Biochemist: The target is small ribosomal subunit protein uS11 from Candidatus Hepatoplasma crinochetorum: MAQAKKVTKRKKVKKNIPSAIANIHSTFNNTIITITDAKGDTICWSSAGAIGFKGAKKSTPYAAQLVAQAVTKSAIDNGVKTISIRIKGVGPGKDSALRQFQASNIEVSDIKNVTPIPHNGVKKPKKFRRR

The starting minibinder is: SEELGLLVAEASARSAREIAREEGRERPTRAGYRRLFARFSDYVDELVEEAGPEAADEASDLLETLEFHSELKMEALQ

Structure prediction before any mutation:
């Protein structure tokens, strides 16, 4: 009797998309998470504002958790299997978003904190210079 | 509102394609994205004047999102 071990079509496991990049933009005003491919084309995204939070609540850990949850679901629906996480910012929601990704049914291949350090003179927003 | 966010996303996608087409390119460039961002900011200011100050929070959120997406795209074009 032949064993039909490969009876289920594991489409996601077969020719799946190369790993995607999850970019976490965490600021004092918002949490935005955008999943892109290696070319930088957006696959899916969400933000605390997009899911309905207003004002100061957009930067809370709870909002960040929900944003990560929503974007993870969308990424899986688009065939993403593995993500590399890039954290940009120091908001309190970044840890909540990370934990949500790691608890989710999506593989996390690496995590890099790439919070910008102003070393090439790109601090142009007047709010930072103007005292 | 959610409708404002969808309109903004659609408008930005069309403007980027139009800029690339006018430049004879298949893909947007960094300069094209910067021009799109500037036009988007003006459009948001018009929407806020029309809808009142209560729309400013939503418009600011969408502007921040578009700027972030543009930065990601420019990063990949390098």
């Amino acid at each position: 009797m032949a064993q039909a071990k490969k009876v289920t079509k594991r489409k996601k496991v077969k020719k799946n998309i190369p790993s995607a990049i999850a970019n976490i933009h965490s600021t004092f005003n918002n949490t935005i998470i955008t999943i892109t491919d290696a070319k930088g084309d957006t696959i899916c995204w969400s933000s605390a504002g997009a899911i309905g939070f207003k004002g100061a609540k957009k930067s809370t850990p709870y909002a960040a958790q929900l944003v990560a949850q929503a974007v993870t679901k969308s990424a899986i629906d688009n065939g993403v299997k593995t993500i590399s996480i890039r954290i940009k910012g120091v908001g309190p929601g970044k840890d909540s978003a990370l934990r949500q990704f790691q608890a989710s049914n999506i593989e996390v291949s690496d995590i890099k904190n790439v919070t910008p350090i102003p070393h090439n003179g790109v601090k142009k927003p007047k709010k930072f210079r103007r005292r | 509102s959610e409708e404002l966010g969808l309109l903004v996303a659609e408008a930005s996608a069309r403007s980027a394609r139009e800029i690339a087409r006018e430049e004879g390119r298949e893909r947007p460039t960094r300069a094209g994205y910067r021009r799109l961002f500037a036009r988007f900011s003006d459009y948001v200011d018009e929407l806020v004047e029309e809808a009142g100050p209560e729309a400013a929070d939503e418009a600011s959120d969408l502007l921040e999102t578009l700027e972030f997406h543009s930065e990601l795209k420019m990063e990949a074009l390098q």

Structural biologist: All structures and effects here come from computation rather than experiment.

Biochemist: What do A to E at position 9 and S to D at position 60 do to the binder?

Structural biologist: Neither original residue has a steady target contact. The pair is expected to help, so this design becomes the parent for further mutations. The binder shifts, with E9 hydrogen bonding to target W45 and D60 forming a salt bridge with target K126. Either could explain the gain.

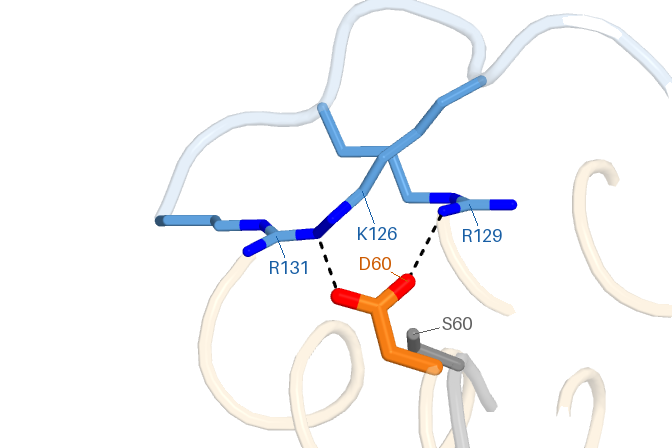
S to D at position 60 near target K126, R129 and R131, with the old binder overlaid on the new pose, the old side chain gray, the new orange and target residues blue. Each close-up shows one of several predicted models, with close polar atoms joined by dashes; the text counts only contacts that most of the models share.

Biochemist: And F to Y at position 37?

Structural biologist: Binder F37, in helix 3, has no lasting partner on the target. The design ranks far better and becomes the parent. The pose moves, but tyrosine makes no steady contact either, so its contacts don't explain the gain.

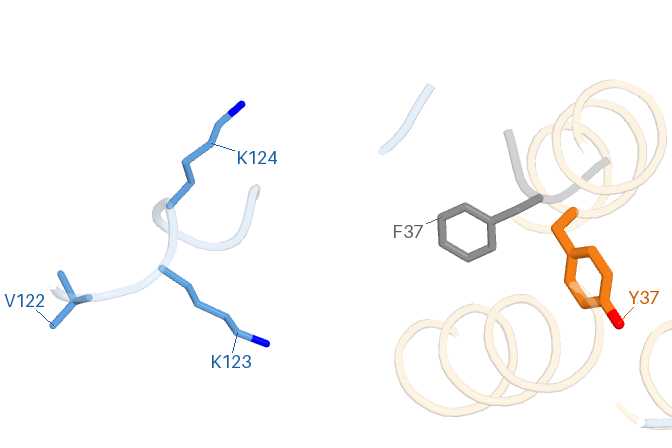
F to Y at position 37, with target V122, K123 and K124.

Biochemist: What about E to A at position 9 with D to I at position 45?

Structural biologist: Binder E9 packs and hydrogen bonds with target W45, while binder D45 grazes target R129. The pair is predicted to stabilize the complex and is kept. A9 loses the tryptophan, and I45 just brushes target K127. In the shifted pose, binder L7 meets target V7, and binder D61 trades target K58 for S47. The benefit may lie in that rearrangement.

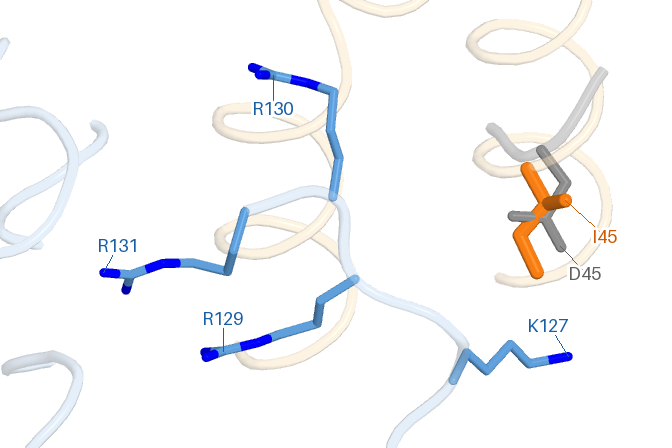
D to I at position 45, with target K127, R129, R130 and R131.

Biochemist: How do D to N at position 61 and T to V at position 65 fare?

Structural biologist: In binder helix 4, D61 hydrogen bonds to target N30 and S47 and rests against G49, while T65 lies on target I32 and W45. This ranks worse, so the parent stays. Valine keeps threonine's partners, but N61 exchanges aspartate's for a hydrogen bond to target K58. That polar site may prefer a carboxylate.

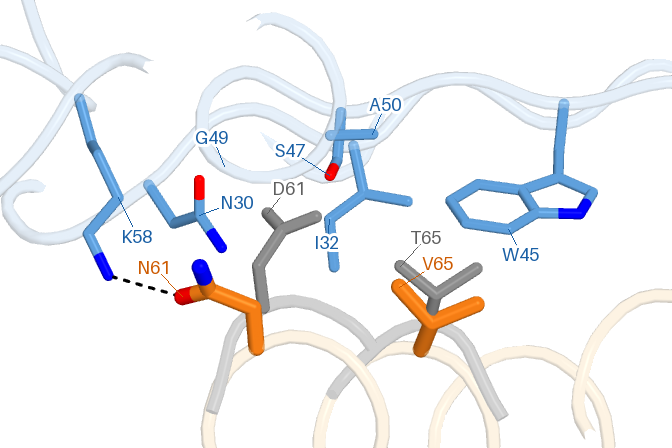
D to N at position 61 and T to V at position 65, with target N30, I32, W45, S47 and K58.

Biochemist: Take L to K at position 6 with E to L at position 75.

Structural biologist: Binder L6 leans on target K9, and binder E75 forms a salt bridge with target K88. The mutations are expected to hurt badly. Neither new residue holds a contact, although binder E71 picks up K88. Both raise the binder's net charge, which probably suits these lysine partners poorly.

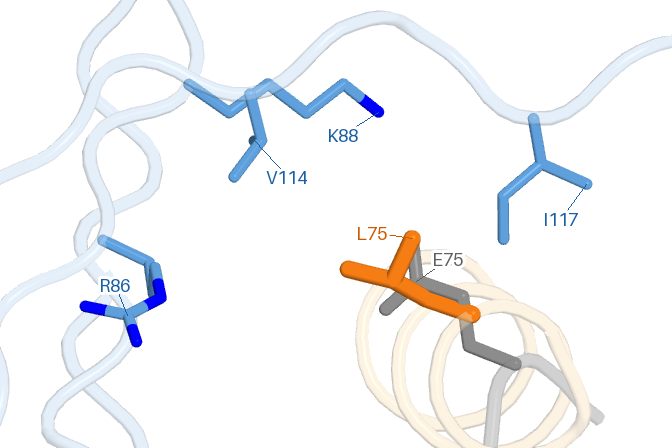
E to L at position 75, with target R86, K88, V114 and I117.

Biochemist: And A to E at position 9 with K to Q at position 73?

Structural biologist: Binder A9 has no steady contact; K73 forms a salt bridge with target D41 and a hydrogen bond to the G40 backbone. The design ranks far worse. E9 regains target W45, and Q73 hydrogen bonds to both of lysine's partners. The lost charge pairing is a plausible cause, though it isn't isolated.

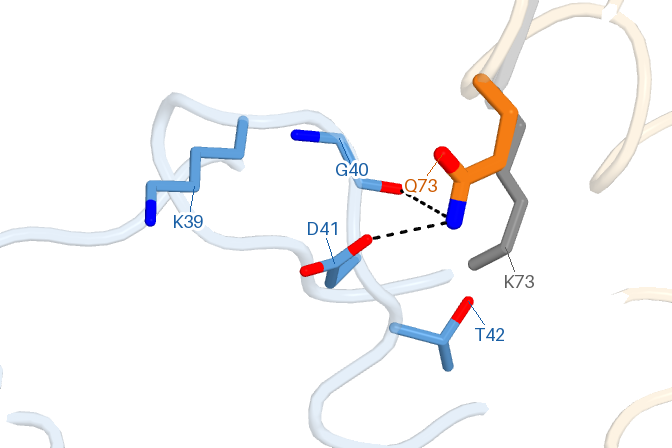
K to Q at position 73, with target K39, G40, D41 and T42.

Biochemist: What comes of R to E at position 21 with T to V at position 65?

Structural biologist: Binder R21, in helix 2, has no regular target partner, and T65 sits against target I32 and W45. The prediction is a strongly destabilized complex. E21 finds no partner and V65 packs as before, but helix 1 loses contacts with target V7, K9 and R10. The mutated residues' own contacts don't explain why.

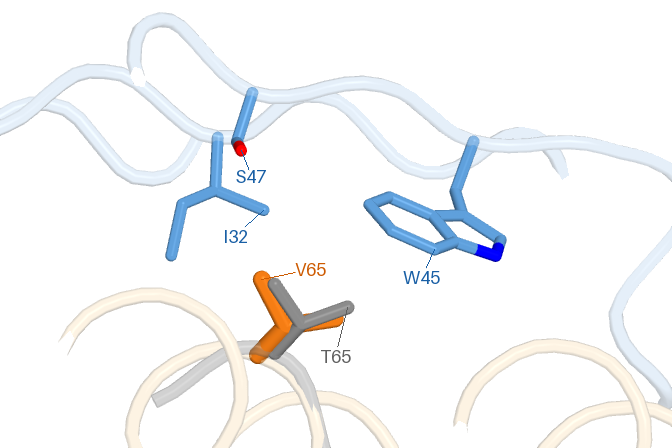
T to V at position 65, with target I32, W45 and S47.

Biochemist: How about A to E at position 9, E to Q at position 46, T to V at position 65 and H to M at position 69?

Structural biologist: Binder A9 and E46 lack steady contacts. T65 touches target I32 and W45, while H69 packs against target T34 and W45 and hydrogen bonds to T34. This design ranks better, and all four mutations carry forward. E9 hydrogen bonds to target W45, V65 and M69 pack against it, and Q46 stays unengaged. A more hydrophobic surface around the tryptophan may help, but no single mutation can take the credit.

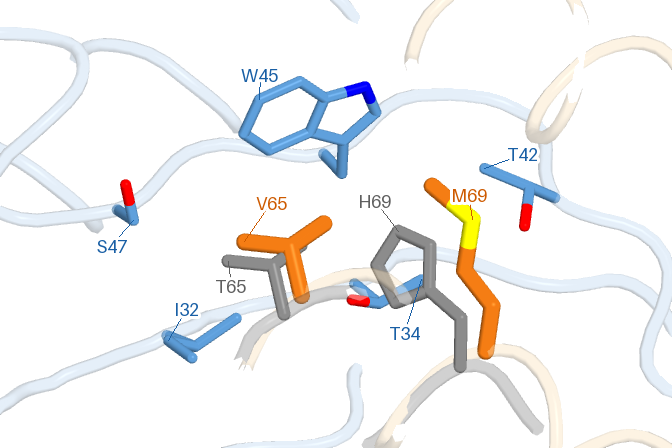
T to V at position 65 and H to M at position 69, with target I32, T34, T42, W45 and S47.

Biochemist: What does L to E at position 7 do?

Structural biologist: Binder L7 only skims target V7. The mutation is expected to hurt a great deal. E7 finds no partner, the pose shifts, and helix 1 loses contacts with target R10 and W45. Binder E9 also ends up near target D41, where like charges may repel.

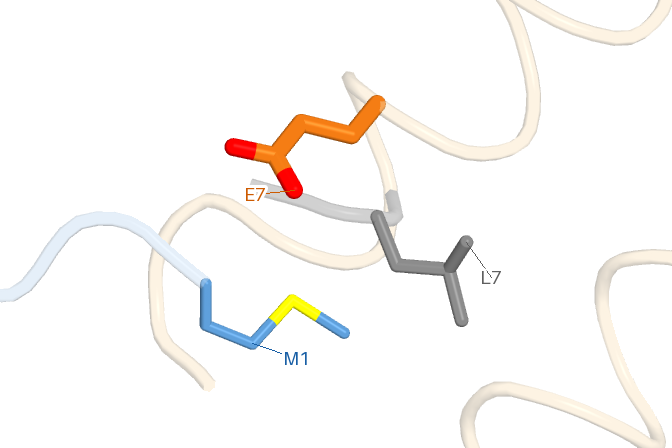
L to E at position 7, with target M1 and the old binder overlaid on the new pose.

Biochemist: And D to Y at position 61?

Structural biologist: Binder D61 hydrogen bonds to target N30, S47 and the G49 backbone. Tyrosine ranks far worse. The binder can't be placed reliably, so its new contacts are unknown. A bulky ring probably can't replace a small carboxylate in that network.

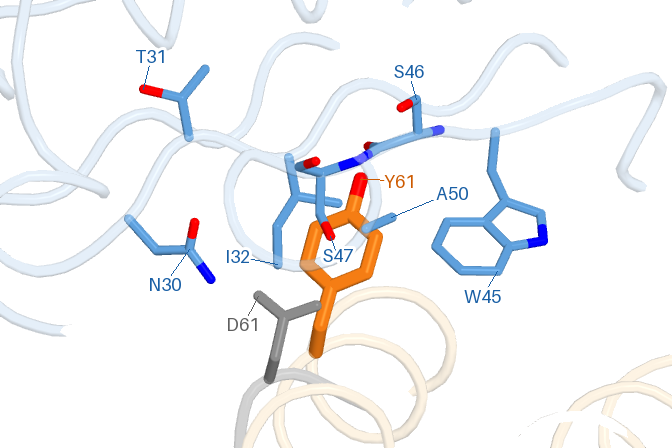
D to Y at position 61, overlaid on the parent's pose, with target N30, I32, W45, S47 and A50.

Biochemist: Consider S to N at position 15, Y to W at position 43, F to L at position 68 and M to L at position 74.

Structural biologist: Binder F68 lies across target N23, H25, T34 and K88. S15 grazes target D41, and Y43 and M74 have no steady partners. Together the mutations are predicted to destabilize the complex greatly. In a shifted pose, L68 touches target H25 and I32, L74 brushes target N120 and G121, and N15 and W43 hold nothing. Losing the ring at position 68 may matter, but the effects can't be separated.

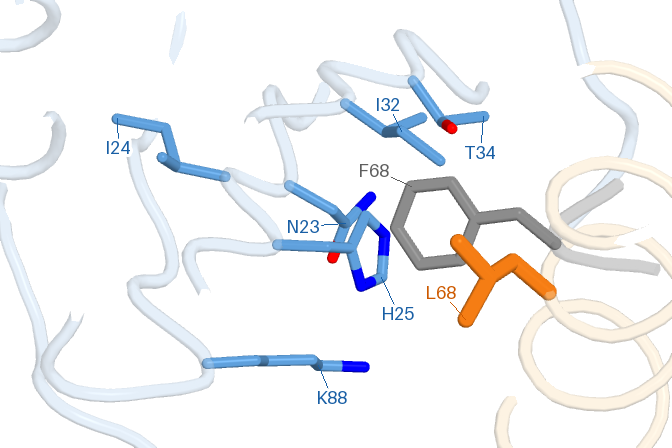
F to L at position 68, with target N23, H25, I32, T34 and K88.

Biochemist: What about S to Y at position 12?

Structural biologist: Binder S12 nestles against target T42. This design ranks much worse. Tyrosine makes no lasting contact, and nearby binder residues lose contacts with target R10, D41 and W45. Helix 1 probably needs a small residue here to lie close.

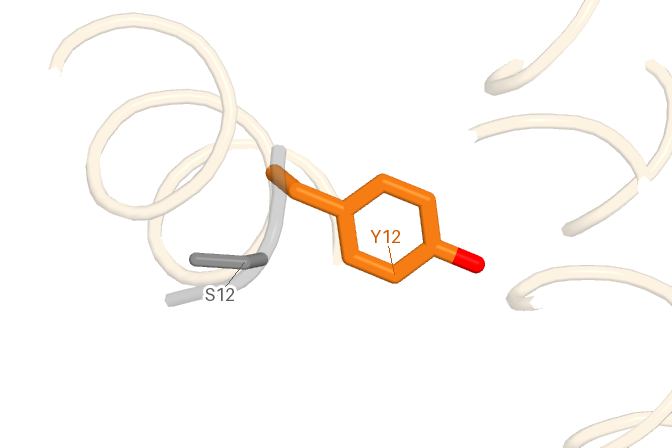
S to Y at position 12, with the old binder overlaid on the new pose and no target residue near enough to draw.

Biochemist: And E to N at position 10 with Q to E at position 46?

Structural biologist: Binder E10 forms a salt bridge with target R10, and Q46 has no steady contact. The ranking is about the same, so the parent stays. N10 packs against target R10 and hydrogen bonds to the backbone of T8 and R10, perhaps offsetting the lost bridge. E46 remains unengaged.

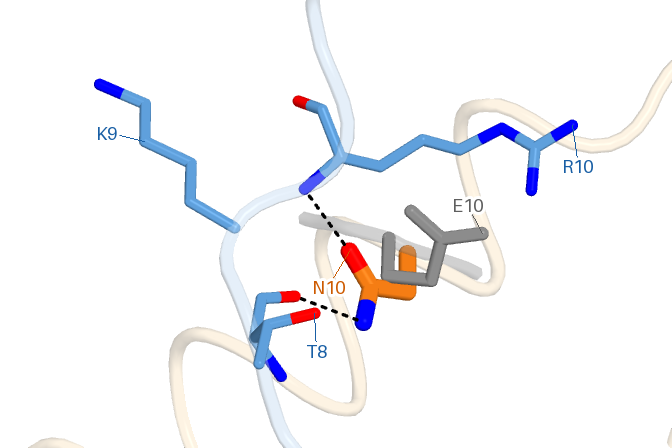
E to N at position 10, with target T8, K9 and R10.

Biochemist: How do E to S at position 10 and E to Q at position 75 compare?

Structural biologist: These glutamates form salt bridges with target R10 and K88, respectively. Replacing both is expected to hurt substantially. Neither new residue holds a contact, and the pose shifts. Binder E71 again takes up K88, apparently a poor substitute for E75, though serine may share the blame.

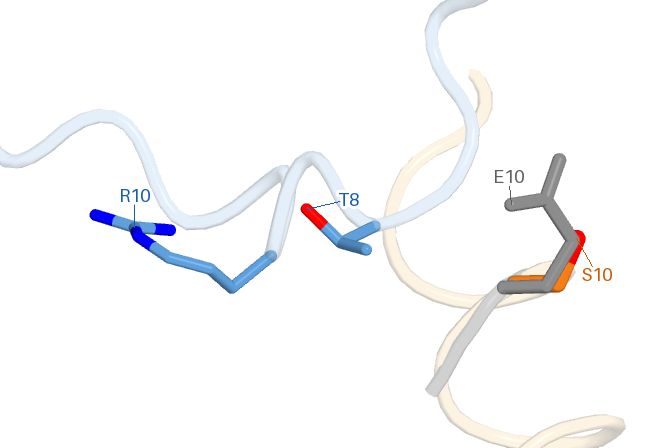
E to S at position 10, with target T8 and R10.

Biochemist: What of E to D at position 3, L to F at position 6, V to A at position 8 and A to S at position 16?

Structural biologist: Binder E3 has no steady partner, L6 touches target K9, V8 touches target W45, and the A16 backbone hydrogen bonds to target D41. The combination ranks far worse. D3 and F6 hold no contacts, A8 still reaches W45, and S16 adds a hydrogen bond to D41. Poorer helix 1 packing may outweigh that bond and the new contacts elsewhere.

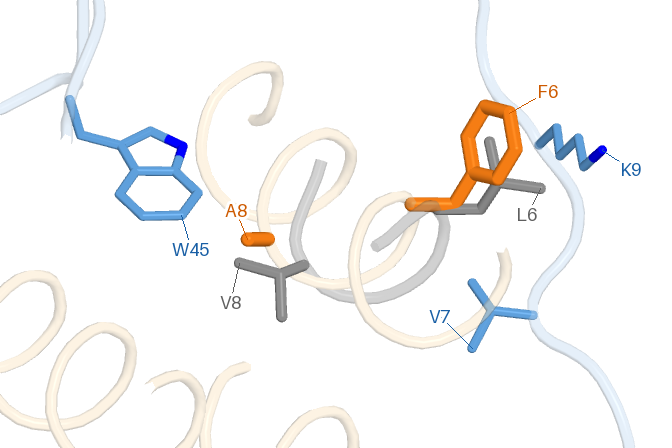
L to F at position 6 and V to A at position 8, with target V7, K9 and W45.

Biochemist: And E to L at position 64?

Structural biologist: Binder E64 hydrogen bonds to target N30. Leucine is predicted to destabilize the complex markedly. It packs against target I32 instead, and the binder shifts, losing contacts with target R10, D41 and T42. A hydrophobic side chain here may favor a pose that costs those distant contacts.

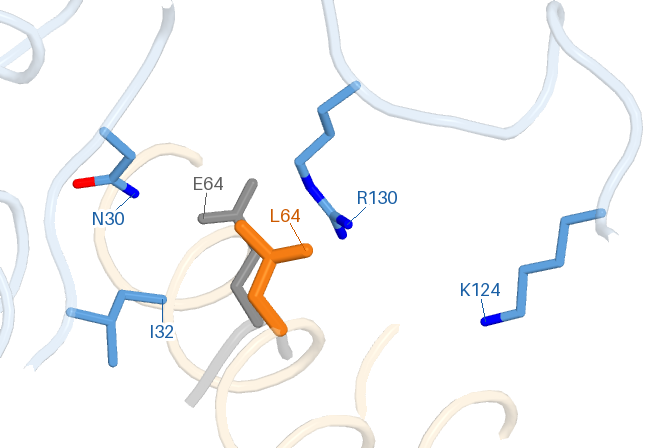
E to L at position 64, with target N30, I32, K124 and R130.

Biochemist: What happens with E to G at position 64 and F to H at position 68?

Structural biologist: Binder E64 has that bond to target N30, and F68 covers target N23, H25, T34 and K88. Little change is expected, and the parent stays. G64 only grazes target I32 and K124, while H68 packs against target N23, H25, I32 and T34 and hydrogen bonds to T34. Either the N30 bond is dispensable or histidine may compensate.

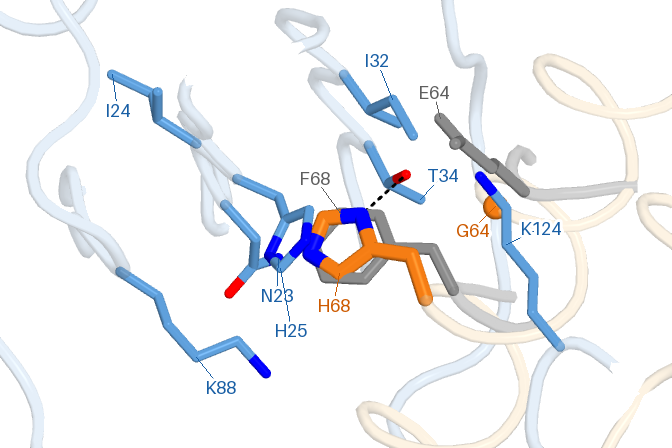
E to G at position 64 and F to H at position 68, with target N23, H25, I32, T34, K88 and K124.

Biochemist: Which design is best overall?

Structural biologist: The one carrying E9, Y37, I45, Q46, D60, V65 and M69. It ranks far better than the start, with a confidently predicted interface: SEELGLLVEEASARSAREIAREEGRERPTRAGYRRLYARFSDYVIQLVEEAGPEAADEADDLLEVLEFMSELKMEALQ

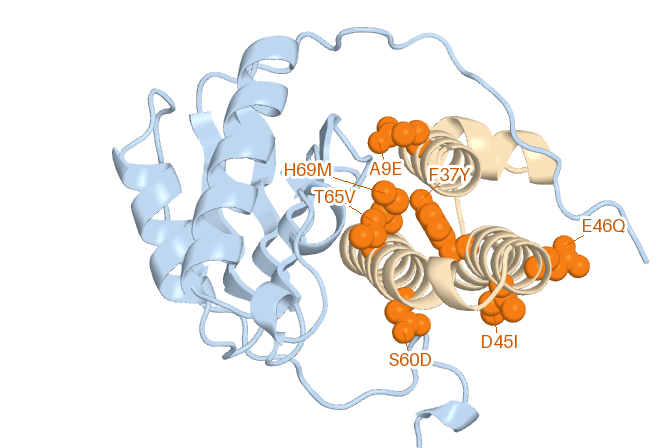
The final complex, with the target pale blue, the binder pale orange and side chains that differ from the start as orange spheres.

Biochemist: So what does this target want from a binder?

Structural biologist: The predictions favor a helix 4 with a hydrophobic center: V65 and M69 against target W45, and L72 and a ring at position 68 against target N23 and T34. Around it they favor a small acid at position 61 for target N30, S47 and G49, and matched charges, with binder D57, K73 and E75 facing target K58, D41 and K88.

Helix 1 adds L6 against target K9, V8 and E9 at target W45, a small residue at position 12, and glutamate or asparagine at position 10 for target R10. Tyrosine is favored at position 37, for unclear reasons.

The predictions disfavor bulky rings at positions 12 and 61, glutamate at 7 and leucine at 64. They also argue against removing the charges at 73 and 75, although that evidence comes only from combined mutations.